# Mutating a nanobody against bacterioferritin

Target, bacterioferritin from Planctomycetota: MATSRNIDVLNQLLMLQRYSLPTYVEGVSPWSRAGDERAAATLAQMVAAQKAMAARIAELIIERDGRIAKGGFPMEFTDLNMLSLEYLVRESIELQRPVIAEIEGCIERLRGDAEARHLAEELLGQEKGHLENLEETTKVLV

Starting nanobody, numbered sequentially along the chain: QVQLVESGGGLVQPGRSLRLSCAASGYDLQFAVVAWYRQAPGKQRELVASIFLSSIIKYADSVKGRFTISRDNGKNTVYLQMNSLKPEDTAVYYCNVPGTDYWGQGTQVTVSS

This is the structural model for those sequences.
């Protein structure tokens, strides 16, 4: 197994956490809209969890003498008009399924690295939980 | 320093195919979003397709089912396979890494009888 390949996989997981839609929206259009406090709380909790997981992934990369990769937000995020929390929740749900699929692929590529694989499996569970929370939020939007 | 070089354009008849390449130097595409844009004369640049990692892919509605974006991280290259080309696909095609100012010269695609 290649240690440098596992650093690349960890960096791919890191990019998924640093450059999510909820994180983009927090950075350019904070949760200031009235009327959807539960949706705002759900998105804020997702951002906080993603930032915490990003820090853990970055620490593991550094412990392995790896370098943190440079990434960026998808261009299509810049075209969104962030006027509605309901819209942002629905877009986050649409994006979450490919993100979960990408994490599952990363886990398979981390064979033979129990620590990295365990971290990626924790991440998978958290992102599935985020999807469930987003879906519950759409049921109660006012 | 960072260079993106598009290639693979040309003049083709409707219904034919082309494969565009975007090769990068000085920047590692495997960790970034890479996008293809196109610009027809007198029009604004529009997104055609984007790829993030291996499976987070988006297409413009006008090209879904006809175009496929992919990447080869070993060659630091992103591809756009364009099938069933139509005259309205005529444009200069550019690749870009969002968040950077780097665009290549573009590659001309002309679809006409």
């Amino acid at each position: 197994m290649a240690t440098s390949r596992n650093i690349d996989v960890l960096n791919q997981l890191l990019m998924l956490q640093r450059y999510s839609l909820p994180t983009y929206v927090e950075g350019v259009s904070p949760w200031s809209r009235a009327g959807d406090e539960r949706a705002a709380a759900t998105l804020a909790q997702m951002v906080a969890a993603q930032k915490a997981m990003a820090a853990r992934i970055a620490e593991l990369i550094i412990e392995r003498d790896g370098r943190i990769a440079k990434g960026g937000f998808p261009m299509e995020f810049t075209d969104l008009n962030m006027l509605s929390l309901e819209y942002l929740v629905r877009e986050s749900i649409e994006l979450q399924r490919p993100v979960i699929a990408e994490i599952e692929g990363c886990i398979e590529r981390l064979r033979g690295d129990a620590e990295a694989r365990h971290l990626a499996e924790e991440l998978l569970g958290q992102e599935k939980g985020h999807l469930e929370n987003l879906e519950e939020t759409t049921k109660v939007l006012v | 320093q960072v260079q993106l070089v598009e290639s693979g354009g040309g003049l083709v008849q409707p219904g034919r195919s082309l494969r565009l390449s975007c090769a990068a130097s000085g920047y590692d595409l495997q960790f970034a979003v890479v996008a293809w844009y196109r610009q027809a004369p007198g029009k604004q640049r529009e997104l055609v397709a984007s790829i993030f990692l291996s499976s987070i892919i988006k297409y413009a509605d006008s090209v879904k089912g006809r175009f496929t974006i992919s990447r080869d991280n070993g060659k630091n290259t992103v591809y756009l396979q364009m099938n069933s080309l139509k005259p309205e696909d005529t444009a200069v095609y550019y690749c870009n890494v969002p968040g950077t100012d780097y665009w290549g010269q573009g590659t001309q695609v002309t679809v006409s009888s």

Every structure and effect described here is computed, not measured.

## 1. Q30E

The binder's Q30, in CDR1, touches target D8 and hydrogen-bonds to target Q12. What does glutamate do here?

Prediction: Affinity is much lower, and the model cannot place the mutant reliably. A negative charge beside D8 probably causes repulsion. The starting sequence remains the working design.

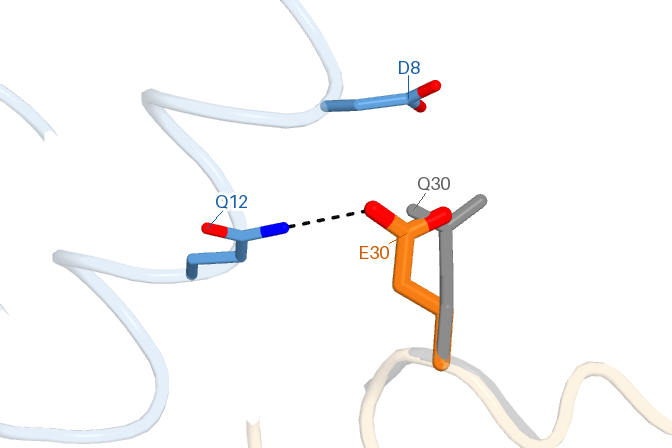
Q30E beside target D8 and Q12, with the old side chain gray, the new one orange and target residues blue. Only one of the repeated predictions is pictured each time, with dashes for its possible hydrogen bonds; the text follows the consensus of the predictions, so the two can differ.

## 2. S54I+S55T+I56T

In the binder's CDR2, S54 and S55 hydrogen-bond to target E102 through backbone and side chain, while I56 rests on target P98 and V99. Can branched residues replace all three?

Prediction: The mutant is expected to be a far weaker binder, with no dependable pose, and is dropped. Losing the hydroxyl at 54, crowding 55 or shrinking 56 could each contribute.

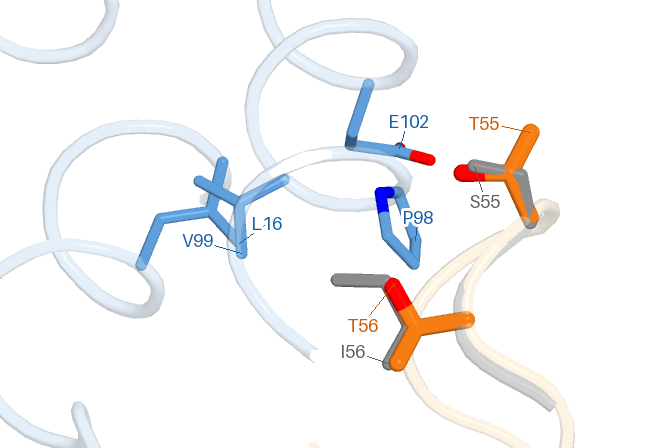
S55T and I56T, overlaid on the working design's pose, near target P98, V99 and E102.

## 3. S55H

The binder's S55 bonds to target E102. Does histidine serve as well?

Prediction: Affinity is lower, so serine stays. Histidine keeps both kinds of hydrogen bond and reaches target A101, but the binder's S54 loses its side-chain bond to E102. The ring may disturb its neighbor.

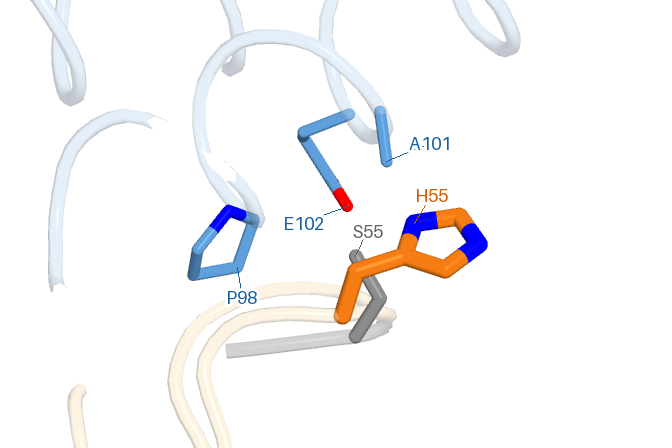
S55H with target P98, A101 and E102.

## 4. F31Y

The binder's F31, in CDR1, lies against target D8, N11, Q12, M15 and A69. What does an added hydroxyl do?

Prediction: It destabilizes the modelled complex and is not kept. Tyrosine touches the same residues, so the contacts offer no explanation. Partly burying an unpaired hydroxyl may be the cost.

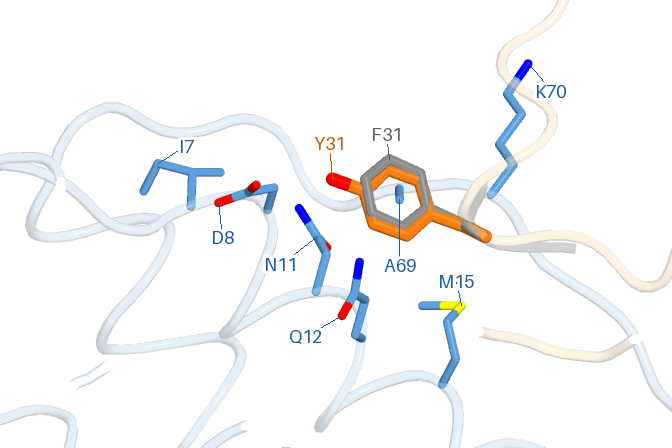
F31Y among target D8, N11, Q12, M15 and A69.

## 5. P98D

The binder's P98, in CDR3, rests on target M75. How does aspartate compare?

Prediction: Affinity is much higher, and this becomes the working design. D98 lies against target G71 and G72. The binder's N96 now meets M75, L47 meets target E76, and Y37 hydrogen-bonds to the E76 backbone, although Q30 loses its bond to target Q12. Replacing rigid proline with a short polar residue may let CDR3 and the framework settle against this loop.

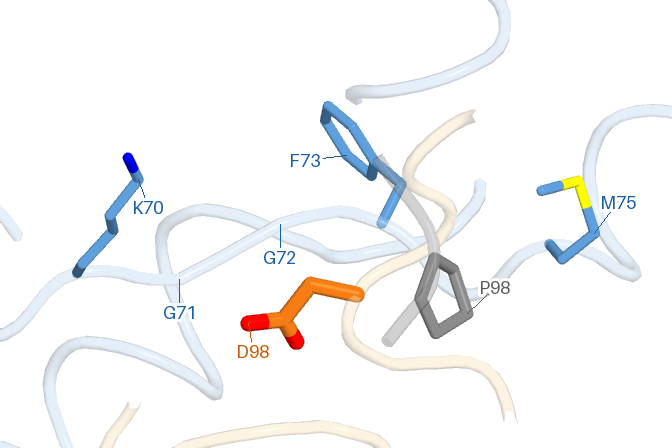
P98D beside target G71, G72 and M75.

## 6. Q30L+F31R+T100V

The binder's Q30 now only grazes target D8 and Q12, F31 covers D8, N11, Q12 and A69, and T100 in CDR3 brushes target M75. What follows from changing all three?

Prediction: The complex is strongly destabilized, its arrangement is uncertain, and the mutant is discarded. Putting charged arginine in the ring's place is a plausible cause, but is not tested alone.

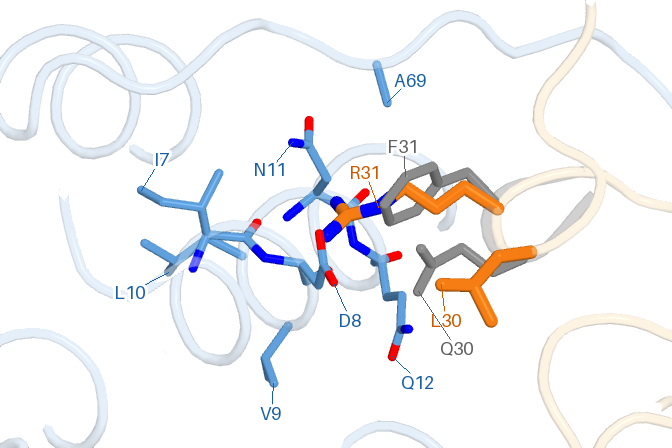
F31R and Q30L, overlaid on the working design's pose, near target D8, N11, Q12 and A69.

## 7. S55A+D98T

The binder's S55 bonds to target E102, and D98 lies on target G71 and G72. How do alanine and threonine fare?

Prediction: A much weaker binder is expected, so neither is kept. A55 retains only the backbone hydrogen bond, and T98 shifts to target P74 and M75. The binder's Y37 and L47 lose their hold on M75 and E76. Despite new contacts elsewhere, the earlier fit seems undone, and either mutation may contribute.

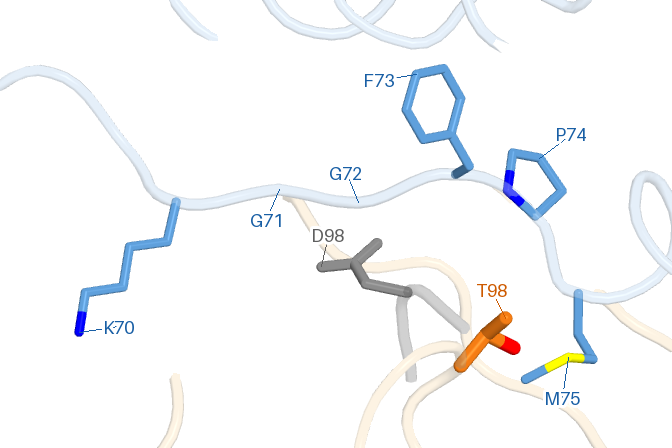
D98T beside target G71, G72, P74 and M75.

## 8. N96W

The binder's N96, at the base of CDR3, touches target M75. What happens with a large aromatic residue?

Prediction: Affinity is far lower, and asparagine stays. Tryptophan still touches M75, and the binder's F52 reaches target P74, but Y37, L47 and S50 all lose contacts with target E76. The bulk probably wedges the framework away.

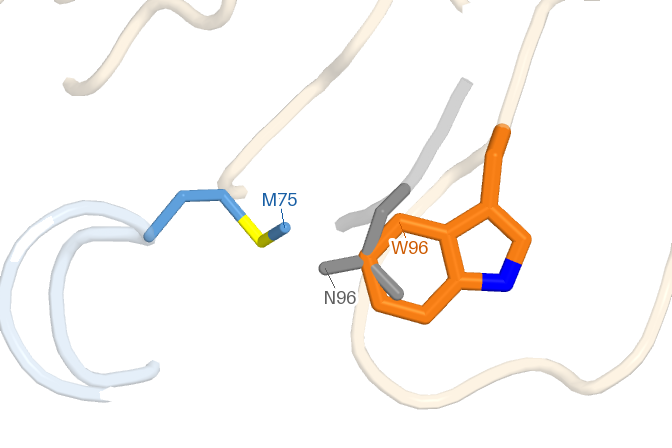
N96W next to target M75.

## 9. F31R+S50N+S54L

The binder's F31 covers target D8, N11, Q12 and A69. In CDR2, S50 hydrogen-bonds to target E76, and the S54 backbone to target E102. Are these positions interchangeable with larger or charged residues?

Prediction: The mutations greatly destabilize the complex, leaving no trustworthy pose, and are dropped. Three contact sites change together, so the cause cannot be assigned.

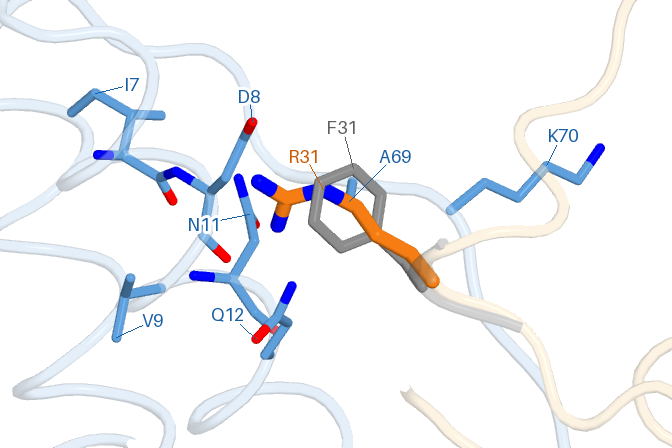
F31R, overlaid on the working design's pose, near target D8, N11, Q12 and A69.

## 10. F31P+V33A+L53M

Alongside F31 and its patch around target N11, the binder's V33 in CDR1 touches target P74, and L53 in CDR2 meets target Q12, L16 and E102. What does this combination do?

Prediction: Affinity is lower, and the working design stands. A33 and M53 keep their partners and the binder's Q30 moves onto Q12, but P31 reaches only target A69. Losing the ring's broad coverage is the likeliest cost.

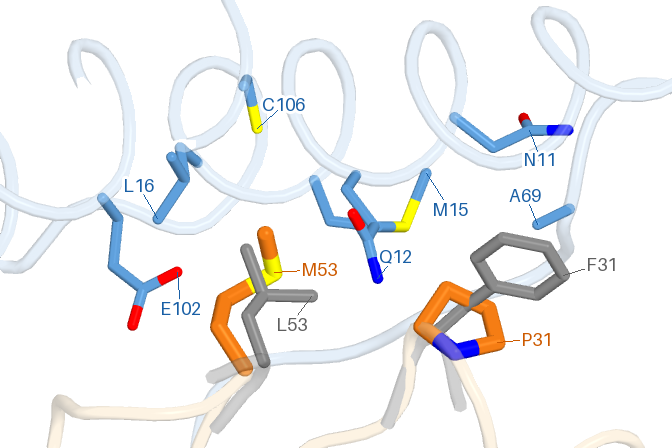
F31P and L53M with target N11, Q12, L16, A69 and E102.

## 11. S55Y

The binder's S55 offers a small hydroxyl to target E102. Can tyrosine play that part?

Prediction: This mutant is expected to bind far more weakly and is set aside. Its placement is unreliable, but the long side chain probably cannot fit against the helix while preserving serine's bonds.

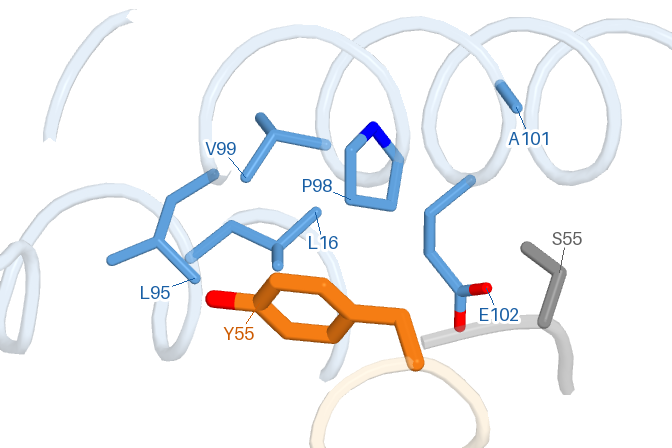
S55Y near target P98, V99, A101 and E102.

## 12. Y27H+S50D+F52K

The binder's Y27, in CDR1, touches target K70, S50 bonds to target E76, and F52 in CDR2 covers target M15 and L16. How does a more charged surface fare?

Prediction: Affinity is much lower, with no convincing pose, and nothing carries forward. Aspartate would face acidic E76 and lysine a hydrophobic patch, so either could be responsible.

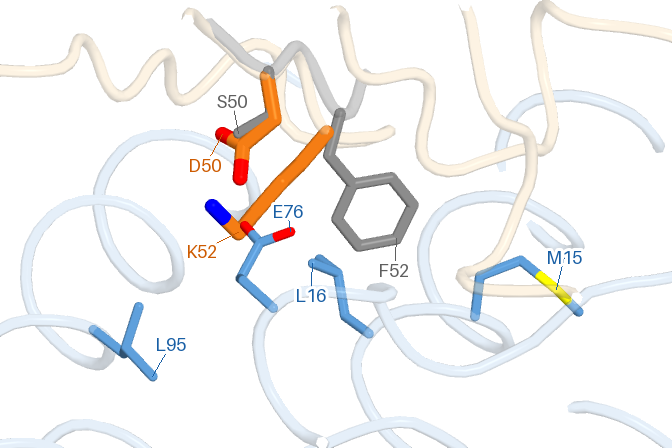
F52K and S50D, overlaid on the working design's pose, near target M15, L16 and E76.

## 13. V33P+F52L+D98E

The binder's V33 touches target P74, F52 covers target M15 and L16, and D98 meets target G71 and G72. What do these replacements do?

Prediction: They strongly destabilize the complex, whose geometry becomes uncertain, and are discarded. Proline may distort the backbone, leucine may cover less surface, and glutamate may be too long. None is isolated.

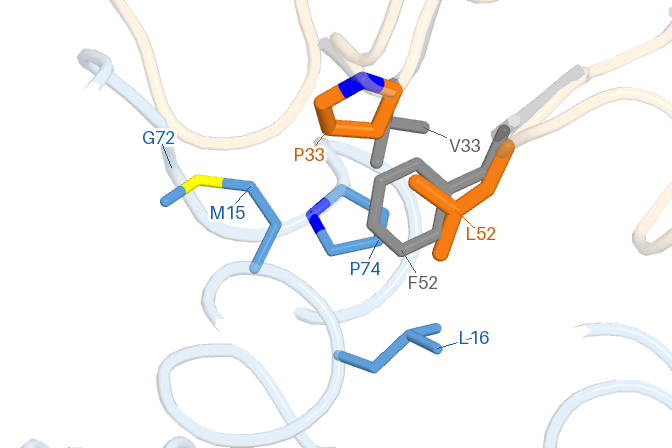
F52L and V33P, overlaid on the working design's pose, near target M15, L16, G72 and P74.

## 14. S50A

The binder's S50 hydrogen-bonds to target E76. How much does its hydroxyl matter?

Prediction: Without it, affinity is far lower and the model finds no reliable binding mode, so serine stays. Since only the hydroxyl is removed, its bond to E76 is probably a key anchor.

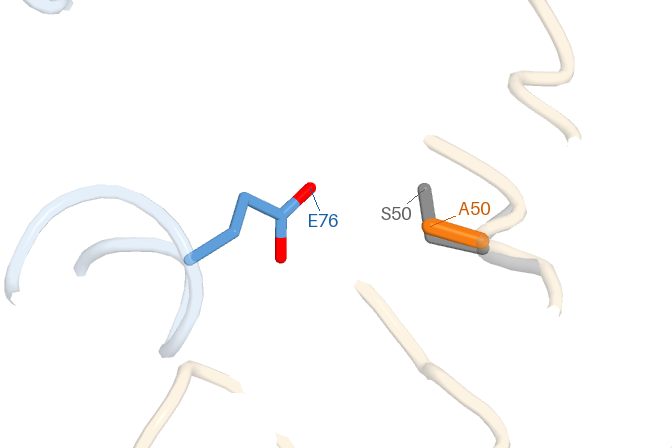
S50A, overlaid on the working design's pose, beside target E76.

## 15. Q30K+L53M

The binder's Q30 skims target D8 and Q12, while L53 meets target Q12, L16 and E102. What do lysine and methionine bring?

Prediction: A stronger binder is expected, and it becomes the working design. K30 forms a salt bridge with D8 and a backbone hydrogen bond to Q12, while M53 keeps leucine's partners. Charge pairing is the likelier source, consistent with the loss on Q30E, though lysine is not tested alone.

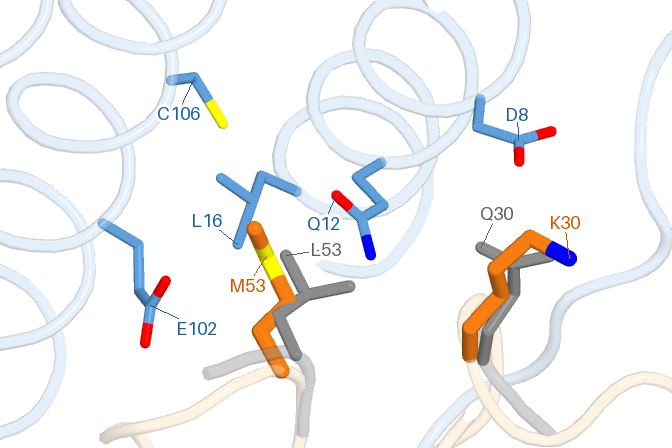
L53M and Q30K with target D8, Q12, L16 and E102.

## 16. S54T+S55H+T100I

The binder's S54 and S55 bond to target E102, and T100 lightly touches target M75. What is the effect of enlarging all three?

Prediction: Affinity is essentially unchanged, and the working design stays. Both side-chain bonds to E102 disappear, but H55 spreads over target P98, A101 and E102, and the binder's I56 adds a backbone bond to E102. I100 remains peripheral. Gains and losses may cancel.

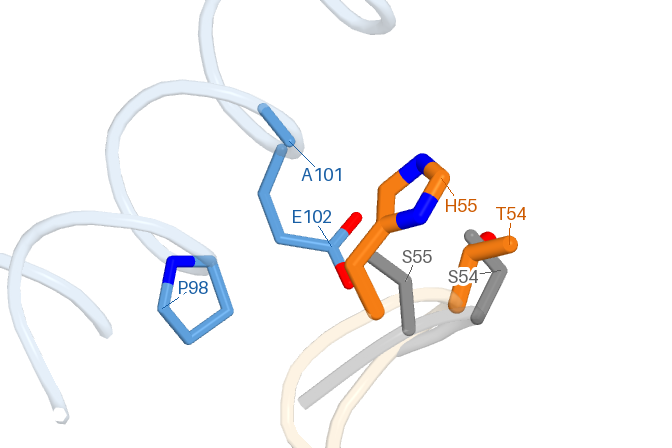
S55H and S54T with target P98, A101 and E102.

## 17. V33H+M53G+S55H

The binder's V33 touches target P74, M53 meets target Q12, L16 and E102, and S55 bonds to E102. What happens with two histidines and a glycine?

Prediction: Together they stabilize the complex and are kept. H33 retains P74, and both H33 and the binder's D98 hydrogen-bond to the target's G72 backbone. G53 gives up most of its contacts, while the binder's F52 reaches Q12. H55 adds target A101 and bonds to E102, again at the expense of S54's side-chain bond. Since S55H alone is unfavorable in an earlier design, the new G72 bonds may explain the gain, but no mutant separates the three.

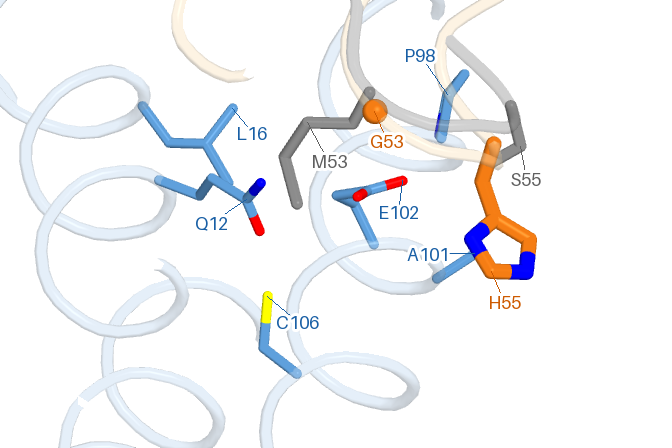
S55H and M53G with target Q12, L16, A101 and E102.

## What this target wants

The best design is mutant 17, which carries Q30K+V33H+L53G+S55H+P98D relative to the start. Its predicted affinity is much higher, and its interface is modelled with confidence.

Final sequence: QVQLVESGGGLVQPGRSLRLSCAASGYDLKFAHVAWYRQAPGKQRELVASIFGSHIIKYADSVKGRFTISRDNGKNTVYLQMNSLKPEDTAVYYCNVDGTDYWGQGTQVTVSS

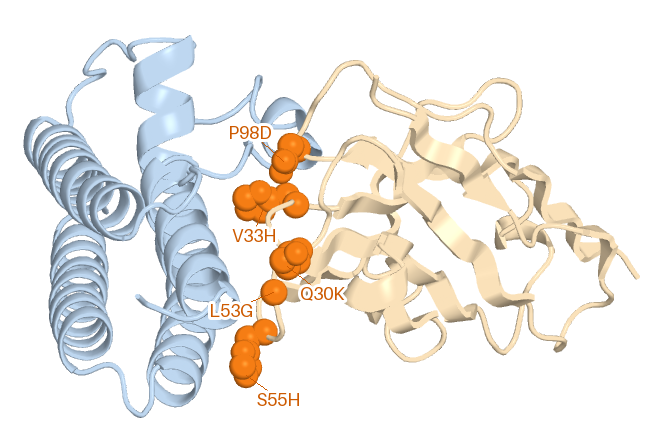
The final complex, with the target pale blue, the binder pale orange and side chains that differ from the start as orange spheres.

Along the target's G71 to E76 loop, the predictions favor aspartate at binder position 98 and serine at 50, the clearest results from single mutations. Histidine at 33 offers another bond to the loop's backbone. A modest side chain at 96 appears to leave the binder's Y37 and L47 room to reach target M75 and E76.

On the target's helices, they favor lysine at binder position 30 facing D8, and phenylalanine at 31 over N11 and Q12. The binder's F52 covers target M15 and L16, and I56 covers target P98 and V99, though neither is tested alone. Binder positions 54 and 55 supply hydrogen bonds to target E102, with serine or, in some combinations, histidine at 55. Position 53 can do without a side chain in the final combination.

The predictions disfavor an acid facing target D8, tyrosine at binder position 31 or 55, tryptophan at 96, and removal of the hydroxyl at 50.